# A nanobody against a bacterial thioesterase domain

The surface this nanobody covers is made mostly of helices, with some loop residues and the start of the chain alongside. It mixes hydrophobic side chains with acidic ones and belongs to a bacterial protein annotated as containing a putative thioesterase domain. All structures and binding effects described here come from computer prediction, with none measured in a laboratory.

Target sequence: MHQIALERLVAYLREKVPMARHFDIRPGRVDDTGLILEAPLASNFNDKKTAFAGTLASLCTLSGWAMTSLVCEDAGYQTDIAVIKSDVRYARPCSEQMIQARCDWPSPEEIGRLIDLLERQSRGVISLNAKVLSRDKTAVTYTGDYSAKIL

Starting nanobody: QVQLQESGGGLVQAGGSLRLSCAASERITRFRGMGWFRQAPGREREFLAQISKGGLLTYYAESVKDRTTISRDNAKNTVYLEMNNLNADDTGIYFCAASYHLGRFGAEDYDYWGQGTQVTVSS

Predicted starting complex, target first:
């Protein structure tokens, strides 16, 4: 399904983006709610031994990048994807040993709009939502806008 | 060049279900949208469902969405349509179609068509 595609995307990130290796970003799961990117807390401590805010923001940002890539690939497009806006709210510390950022599947209507734009204009935009939980409570909320341009 | 062949039609009792298959002569992953239409006697072809290349996206006509499922098996090069709770208004010829587009539901947006399979719902 899309699990293999997520693993391929993370391998690409780790090869091409040095900071992905420094954060030790790993593929999580793709399921009916969305996709997960992971990073170990042990290599991403802040000065309080909780998750570094830079890692949290980066993990959420990359989760949206991966979601945009999966959606485009499913529709049969190869695209160049960039984040163009992000908003991150840090509601509470994250102390999970494996930090997980979950990007929600966009709605069918949002996906349809992106695909129509890709087909008509060779480029489109989509807004995505992600979260990080700690002890089953929201630690981070994230919204990102992503552009996709057909290669 | 691609050939699409529907199967699974026939006589079905009201309240029953149908499961149609569409086998293709070429890989169906070359099309961004695979769809099902039907044509009742004296009517134009009606869009029922469409599925994306990877199977993530499914689209349904509002009139049938609560009892209809489109699916695909790319390894078997086959697309499926299941429809439950049939009634006489579901009688018609059911067509599989392939499009290079996704998210377009008019018959004019589909490039290749099967021959169709007759489904008849008896009361």
């Amino acid at each position: 399904m899309h699990q293999i595609a997520l693993e391929r995307l993370v391998a690409y990130l780790r090869e091409k983006v040095p900071m992905a290796r420094h954060f030790d970003i790993r593929p999580g799961r793709v399921d009916d709610t969305g996709l997960i990117l992971e990073a170990p807390l042990a290599s991403n401590f802040n000065d309080k031994k909780t998750a570094f805010a830079g890692t949290l923001a980066s993990l959420c940002t990359l989760s949206g990048w991966a979601m945009t890539s999966l959606v485009c690939e499913d529709a049969g497009y190869q695209t160049d994807i960039a984040v163009i806006k992000s908003d991150v709210r840090y509601a509470r510390p994250c102390s999970e040993q494996m930090i997980q950022a979950r990007c929600d599947w966009p709605s069918p209507e949002e996906i349809g709009r992106l695909i129509d734009l890709l087909e008509r204009q060779s480029r489109g935009v989509i807004s995505l939502n992600a979260k990080v939980l700690s002890r089953d409570k929201t630690a981070v909320t994230y919204t990102g806008d992503y552009s996709a341009k057909i290669l | 060049q691609v050939q699409l062949q529907e199967s699974g039609g026939g006589l079905v009792q009201a309240g029953g279900s149908l499961r149609l298959s569409c086998a293709a002569s070429e890989r169906i992953t070359r099309f961004r949208g695979m769809g099902w239409f039907r044509q009742a006697p004296g009517r134009e072809r009606e869009f029922l469902a469409q599925i994306s290349k990877g199977g993530l996206l499914t689209y349904y006509a509002e009139s049938v969405k609560d009892r209809t499922t489109i699916s695909r098996d790319n390894a078997k090069n086959t697309v499926y349509l299941e429809m439950n709770n049939l009634n006489a208004d579901d009688t018609g010829i059911y067509f599989c179609a392939a499009s290079y587009h996704l998210g377009r539901f008019g018959a004019e947006d589909y490039d290749y068509w099967g021959q169709g399979t007759q489904v008849t719902v008896s009361s």

Numbering runs sequentially along each chain, without an antibody scheme. At the start, the binder's CDR2 loop lies against target Asp74, CDR1 touches target Ala75 to Tyr77, and CDR3 reaches target Ala75 and Glu119. Every change is made in the binder. Each variant is built on and compared with the baseline, which is the starting design until a variant replaces it.

## CDR2 and the surface around target Asp74

Q: True or false: the L56I+L57N variant is predicted to bind less tightly than the baseline.

A: True, far less tightly. In the baseline, binder Leu56 rests against target His2, Val71, Asp74 and Trp105, while binder Leu57 touches target Ile111. The variant has no reliable pose. Isoleucine branches closer to the backbone and asparagine is polar, so either could spoil the packing.

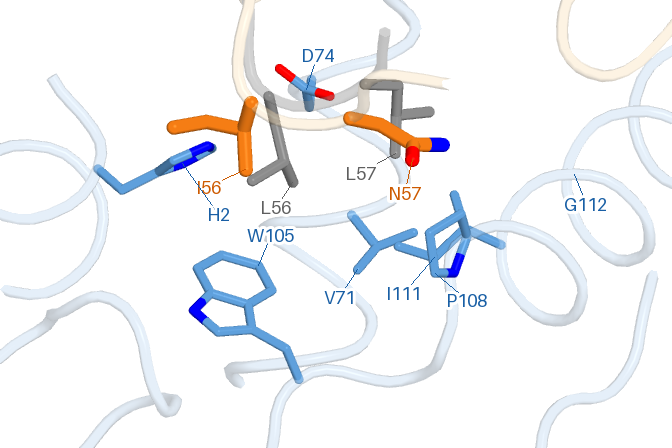
L56I+L57N near target Val71, Asp74, Trp105 and Ile111, with old side chains gray, new ones orange and target residues blue. The close-ups each come from a single predicted structure, whose polar contacts are dashed; the text follows the consensus of the predictions, so the two can differ.

Q: Briefly: L56K and binding?

A: It greatly impairs predicted binding, and the model cannot place the binder with confidence. This single change shows that position 56 is sensitive. Lysine probably suits it poorly because it brings a flexible, charged side chain to where leucine packed against target Val71 and Trp105.

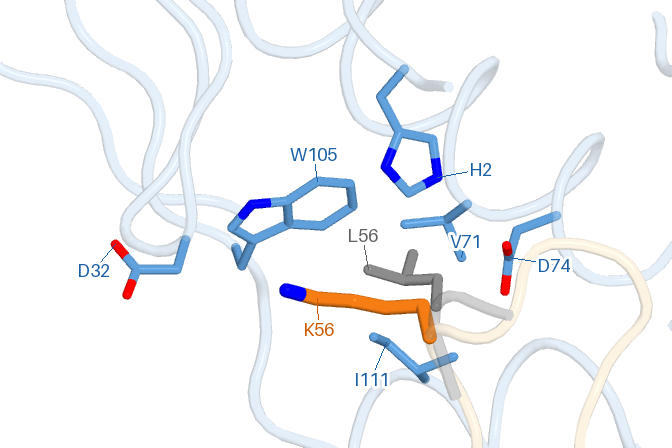
L56K with target His2, Val71, Asp74 and Trp105.

Q: What would you expect from G54N?

A: Expect much weaker binding, with no dependable pose. The backbone of binder Gly54 hydrogen-bonds to both the backbone and the side chain of target Asp74. Glycine allows close approach and unusual backbone angles, and asparagine may interfere with either.

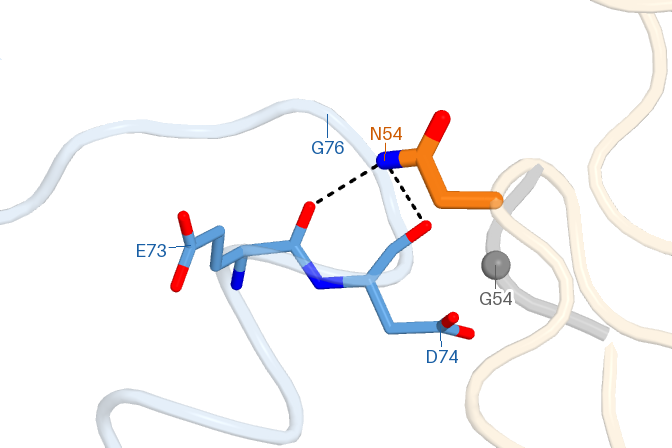
G54N beside target Glu73, Asp74 and Gly76.

Q: Is S52R+L102S an improvement or a regression?

A: A large predicted regression, leaving the pose uncertain. Binder Ser52 hydrogen-bonds to target Asp74, and Leu102 in CDR3 lies against target Ala75. Arginine may be too long to replace serine despite its complementary charge, while serine at 102 offers little hydrophobic surface. Their effects cannot be separated.

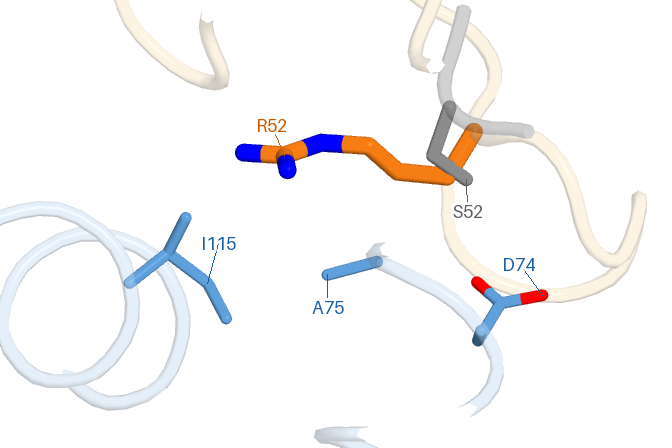
S52R near target Asp74, Ala75 and Ile115.

Q: Verdict on G54P+L56E?

A: Strongly detrimental in the prediction, with no trustworthy pose. Proline lacks the backbone NH that binder Gly54 can donate to a hydrogen bond. Glutamate replaces the packing of binder Leu56 with a negative charge near target Asp74. Either could be responsible.

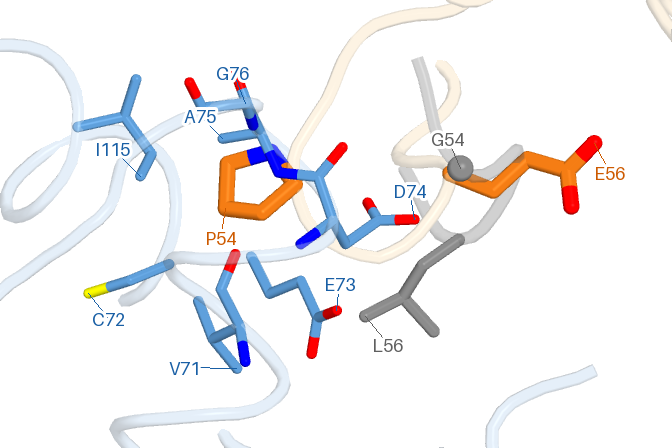
G54P+L56E overlaid on the baseline pose, near target Val71, Glu73, Asp74 and Ala75.

Q: True or false: G54A+Y100I is predicted to bind less tightly than the baseline.

A: True, by a wide margin, and no convincing pose emerges. Even a methyl group at 54 may disturb the approach to target Asp74. Binder Tyr100 has no consistent target contact, but it could support the shape of CDR3, so alanine cannot take all the blame.

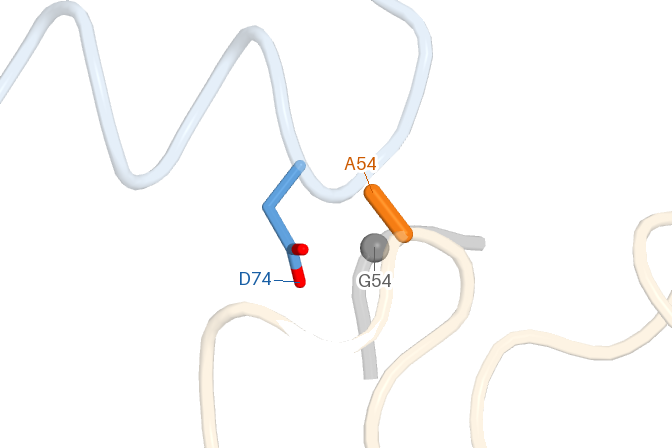
G54A next to target Asp74.

## CDR2 with its neighbors in CDR1 and CDR3

Q: Briefly: R32N+L56H and binding?

A: Essentially no predicted effect, so the baseline stays. Binder Arg32 lies against target Ala75 and Tyr77 and hydrogen-bonds to the Gly76 backbone, whereas Asn32 bonds to target Glu119. Binder His56 keeps the contacts with target His2 and Asp74 and adds Met1, but leaves Val71 and Trp105.

The pose shifts: binder Leu57 now meets target Asp74 and Trp105, and binder Tyr59 meets target Pro108. Meanwhile, hydrogen bonds are lost from the binder's Gly54 and Gly55 backbones to target Asp74, and from binder His101 to target Glu119. Gains and losses appear to cancel.

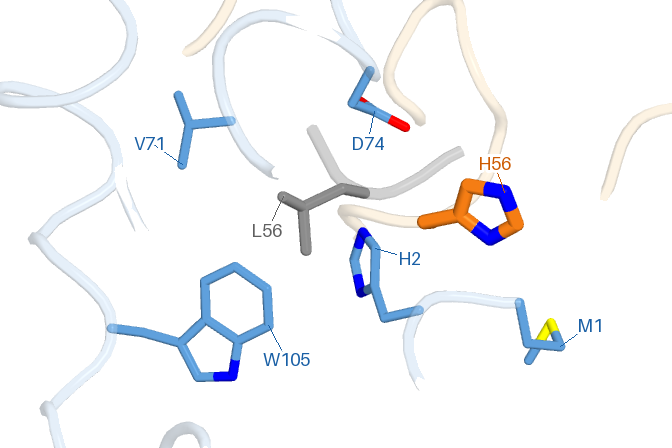
L56H among target Met1, His2, Val71, Asp74 and Trp105.

Q: What would you expect from G54D+Y59G?

A: Expect far weaker binding, without a well-defined pose. Aspartate at 54 adds bulk and a like charge beside target Asp74. Binder Tyr59 makes no steady contact in the baseline, although replacing it with glycine could loosen the binder's own structure.

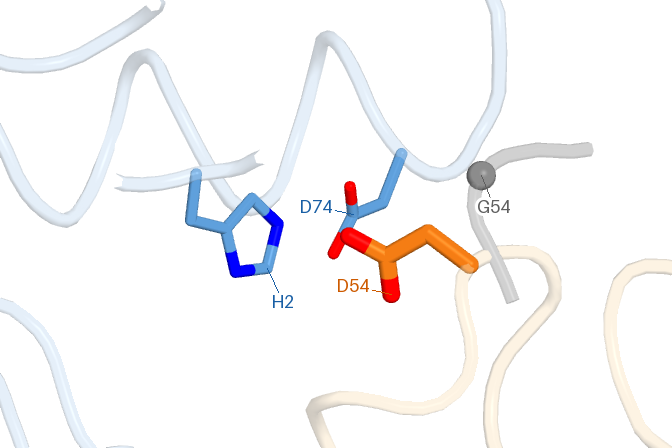
G54D with target His2 and Asp74.

Q: Is G55P an improvement or a regression?

A: A predicted regression, though milder than those so far, and the pose is unreliable. The backbone of binder Gly55 hydrogen-bonds to target Asp74. Proline removes the NH donor and constrains the loop, which plausibly explains the loss.

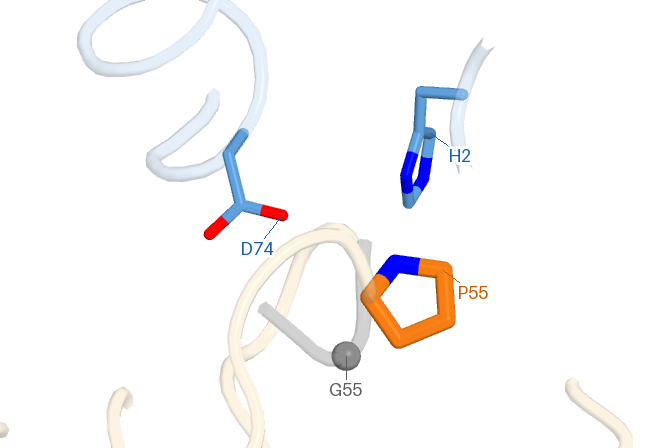
G55P with target His2 and Asp74.

Q: Verdict on G54D+L56I?

A: Highly detrimental to modelled binding, with no settled pose. The pair alters both the glycine that bonds to target Asp74 and the leucine that packs against target Val71 and Trp105. Each change has appeared in another much weaker pair, but neither is tested alone.

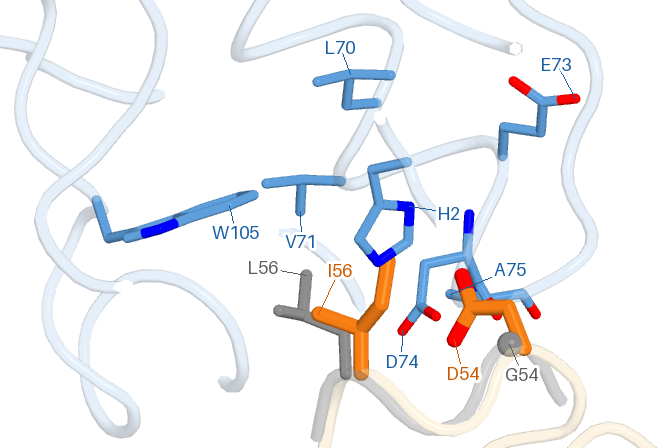
G54D+L56I overlaid on the baseline pose, near target His2, Val71, Asp74 and Trp105.

Q: True or false: G55H+R104N is predicted to bind less tightly than the baseline.

A: True, much less tightly, and the binder's placement is uncertain. Histidine may crowd the loop where binder Gly55 bonds to target Asp74. Uncharged asparagine cannot keep the salt bridge from binder Arg104 to target Glu119. Either or both may matter.

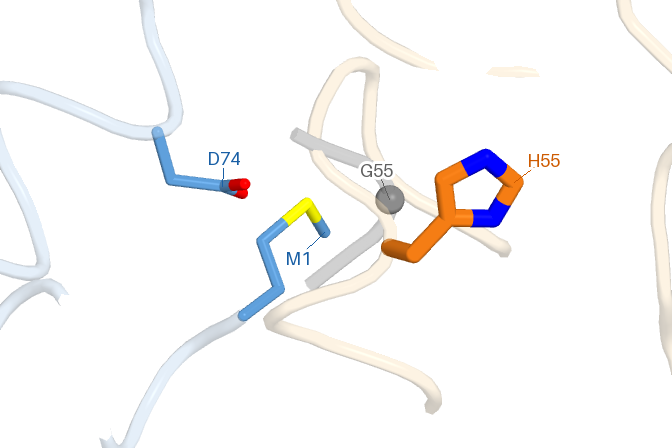
G55H near target Met1 and Asp74.

Q: Briefly: R32E+Y59R and binding?

A: It impairs predicted binding and yields no reliable pose. Glutamate cannot donate the hydrogen bond that binder Arg32 makes to the target's Gly76 backbone, and it brings negative charge toward an acidic surface. Binder Tyr59 has no steady contact to lose, so the part played by Y59R is unclear.

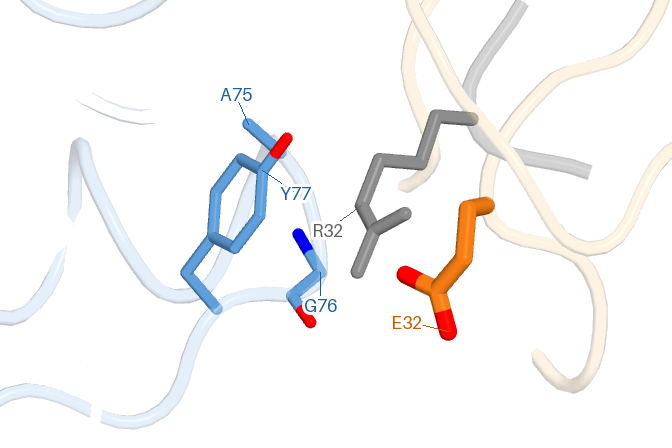
R32E beside target Ala75, Gly76 and Tyr77.

Q: What would you expect from G55D+L57F?

A: Expect stronger binding; this variant becomes the baseline. Where binder Leu57 touched only target Ile111, Phe57 also covers Val71, Asp74 and Trp105. Binder Asp55 keeps the backbone hydrogen bond to target Asp74 and adds one to His2. The broad aromatic ring may fill the hydrophobic patch better, but neither change is isolated.

The pose also moves. Binder Arg32 gives up target Ala75 and Gly76, gaining a hydrogen bond to Tyr77, packing on Ile115 and a salt bridge with Glu119. Binder His101 loses its bond to target Glu119.

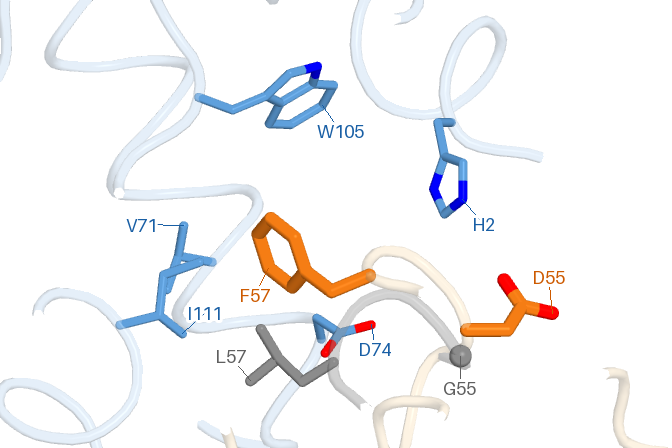
G55D+L57F with target His2, Val71, Asp74, Trp105 and Ile111.

Q: Is L56N+R104W an improvement or a regression?

A: A large predicted regression, with no credible pose. In the new baseline, binder Leu56 nestles against target His2, Leu70, Asp74 and Trp105, and binder Arg104 pairs with target Asp116. Asparagine offers less hydrophobic packing and tryptophan cannot form the salt bridge, so both are suspects.

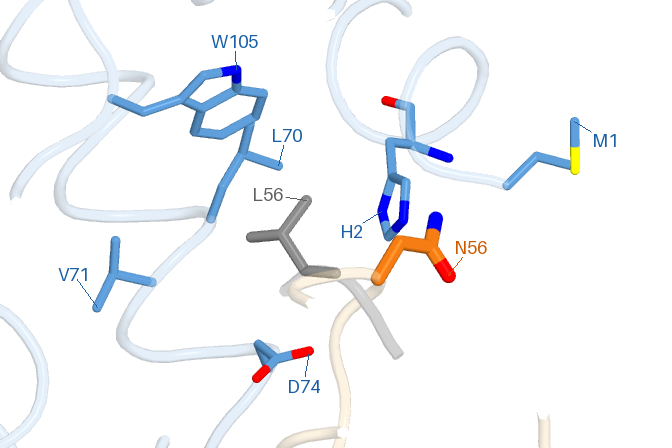
L56N overlaid on the baseline pose, near target His2, Leu70, Asp74 and Trp105.

## CDR1 and the surface from target Ala75 to Glu119

Q: Verdict on R32F?

A: Strongly beneficial in the prediction, and it becomes the baseline. Binder Arg32's hydrogen bond to target Tyr77 and salt bridge with Glu119 give way to Phe32 packing against Ala75, Tyr77, Ile115 and Glu119. Binder Lys53 also gains a hydrogen bond to the target's Ala75 backbone. A close fit here seems to be worth more than a positive charge.

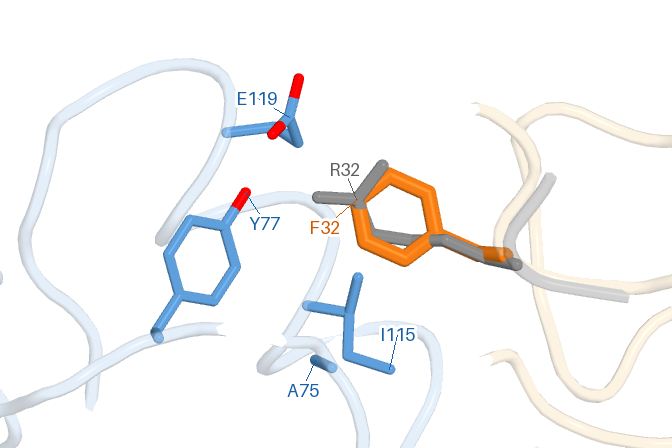
R32F among target Ala75, Tyr77, Ile115 and Glu119.

Q: True or false: F32Q+A107V is predicted to bind less tightly than the baseline.

A: False; it is predicted to bind more tightly and is carried forward. Binder Gln32 loses the ring's contact with target Tyr77 but still packs against Ala75 and Ile115, and it hydrogen-bonds to the Ala75 backbone and Glu119. A neutral amide may suit this partly polar site. Neither alanine nor valine at binder position 107 touches the target consistently, but an indirect contribution remains possible.

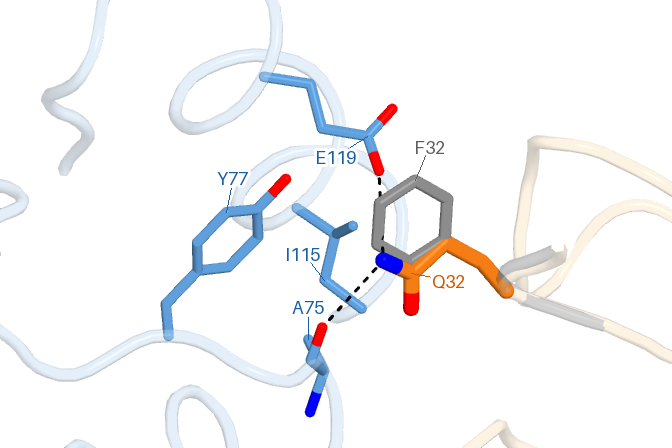
F32Q among target Ala75, Tyr77, Ile115 and Glu119.

## The whole interface

This last variant is the best overall, carrying R32Q+G55D+L57F+A107V relative to the start. Its predicted binding is far stronger, and its interface is modelled with confidence.

Final nanobody: QVQLQESGGGLVQAGGSLRLSCAASERITRFQGMGWFRQAPGREREFLAQISKGDLFTYYAESVKDRTTISRDNAKNTVYLEMNNLNADDTGIYFCAASYHLGRFGVEDYDYWGQGTQVTVSS

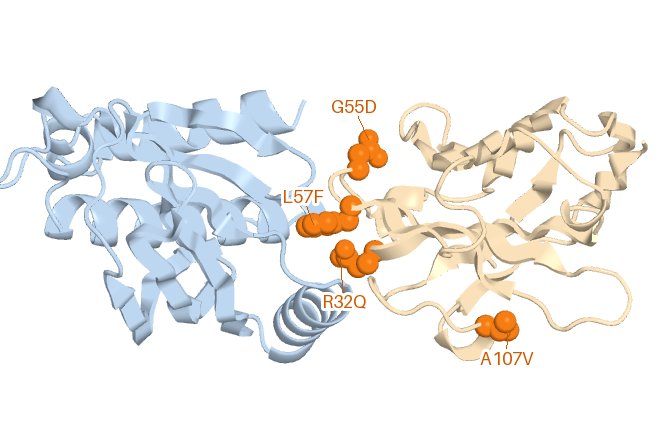
The final complex, with the target pale blue, the binder pale orange and side chains that differ from the start as orange spheres.

The predictions favor a CDR2 loop that surrounds target Asp74 with hydrogen bonds, from binder Ser52 and the backbone of positions 54 to 56. Glycine is preferred at 54, since every variant replacing it fares much worse. Position 55 accepts aspartate, at least alongside Phe57. Leu56 and Phe57 supply hydrophobic packing against target Leu70, Val71, Trp105 and Ile111.

At binder position 32, the predictions favor an uncharged side chain that spans target Ala75, Ile115 and Glu119: phenylalanine, or glutamine together with Val107. In CDR3, the favored design keeps His101 and Arg104 as polar partners for target Asp116, with Leu102 against target Ile115. Binder Tyr59 and Phe105 rest on target Pro108.

The predictions argue against proline at 55 and charged residues at 56, where histidine is the only replacement seen in a variant that holds level. On the weaker evidence of paired changes, they also discourage arginine at 52, glutamate at 32 and removing the positive charge at 104.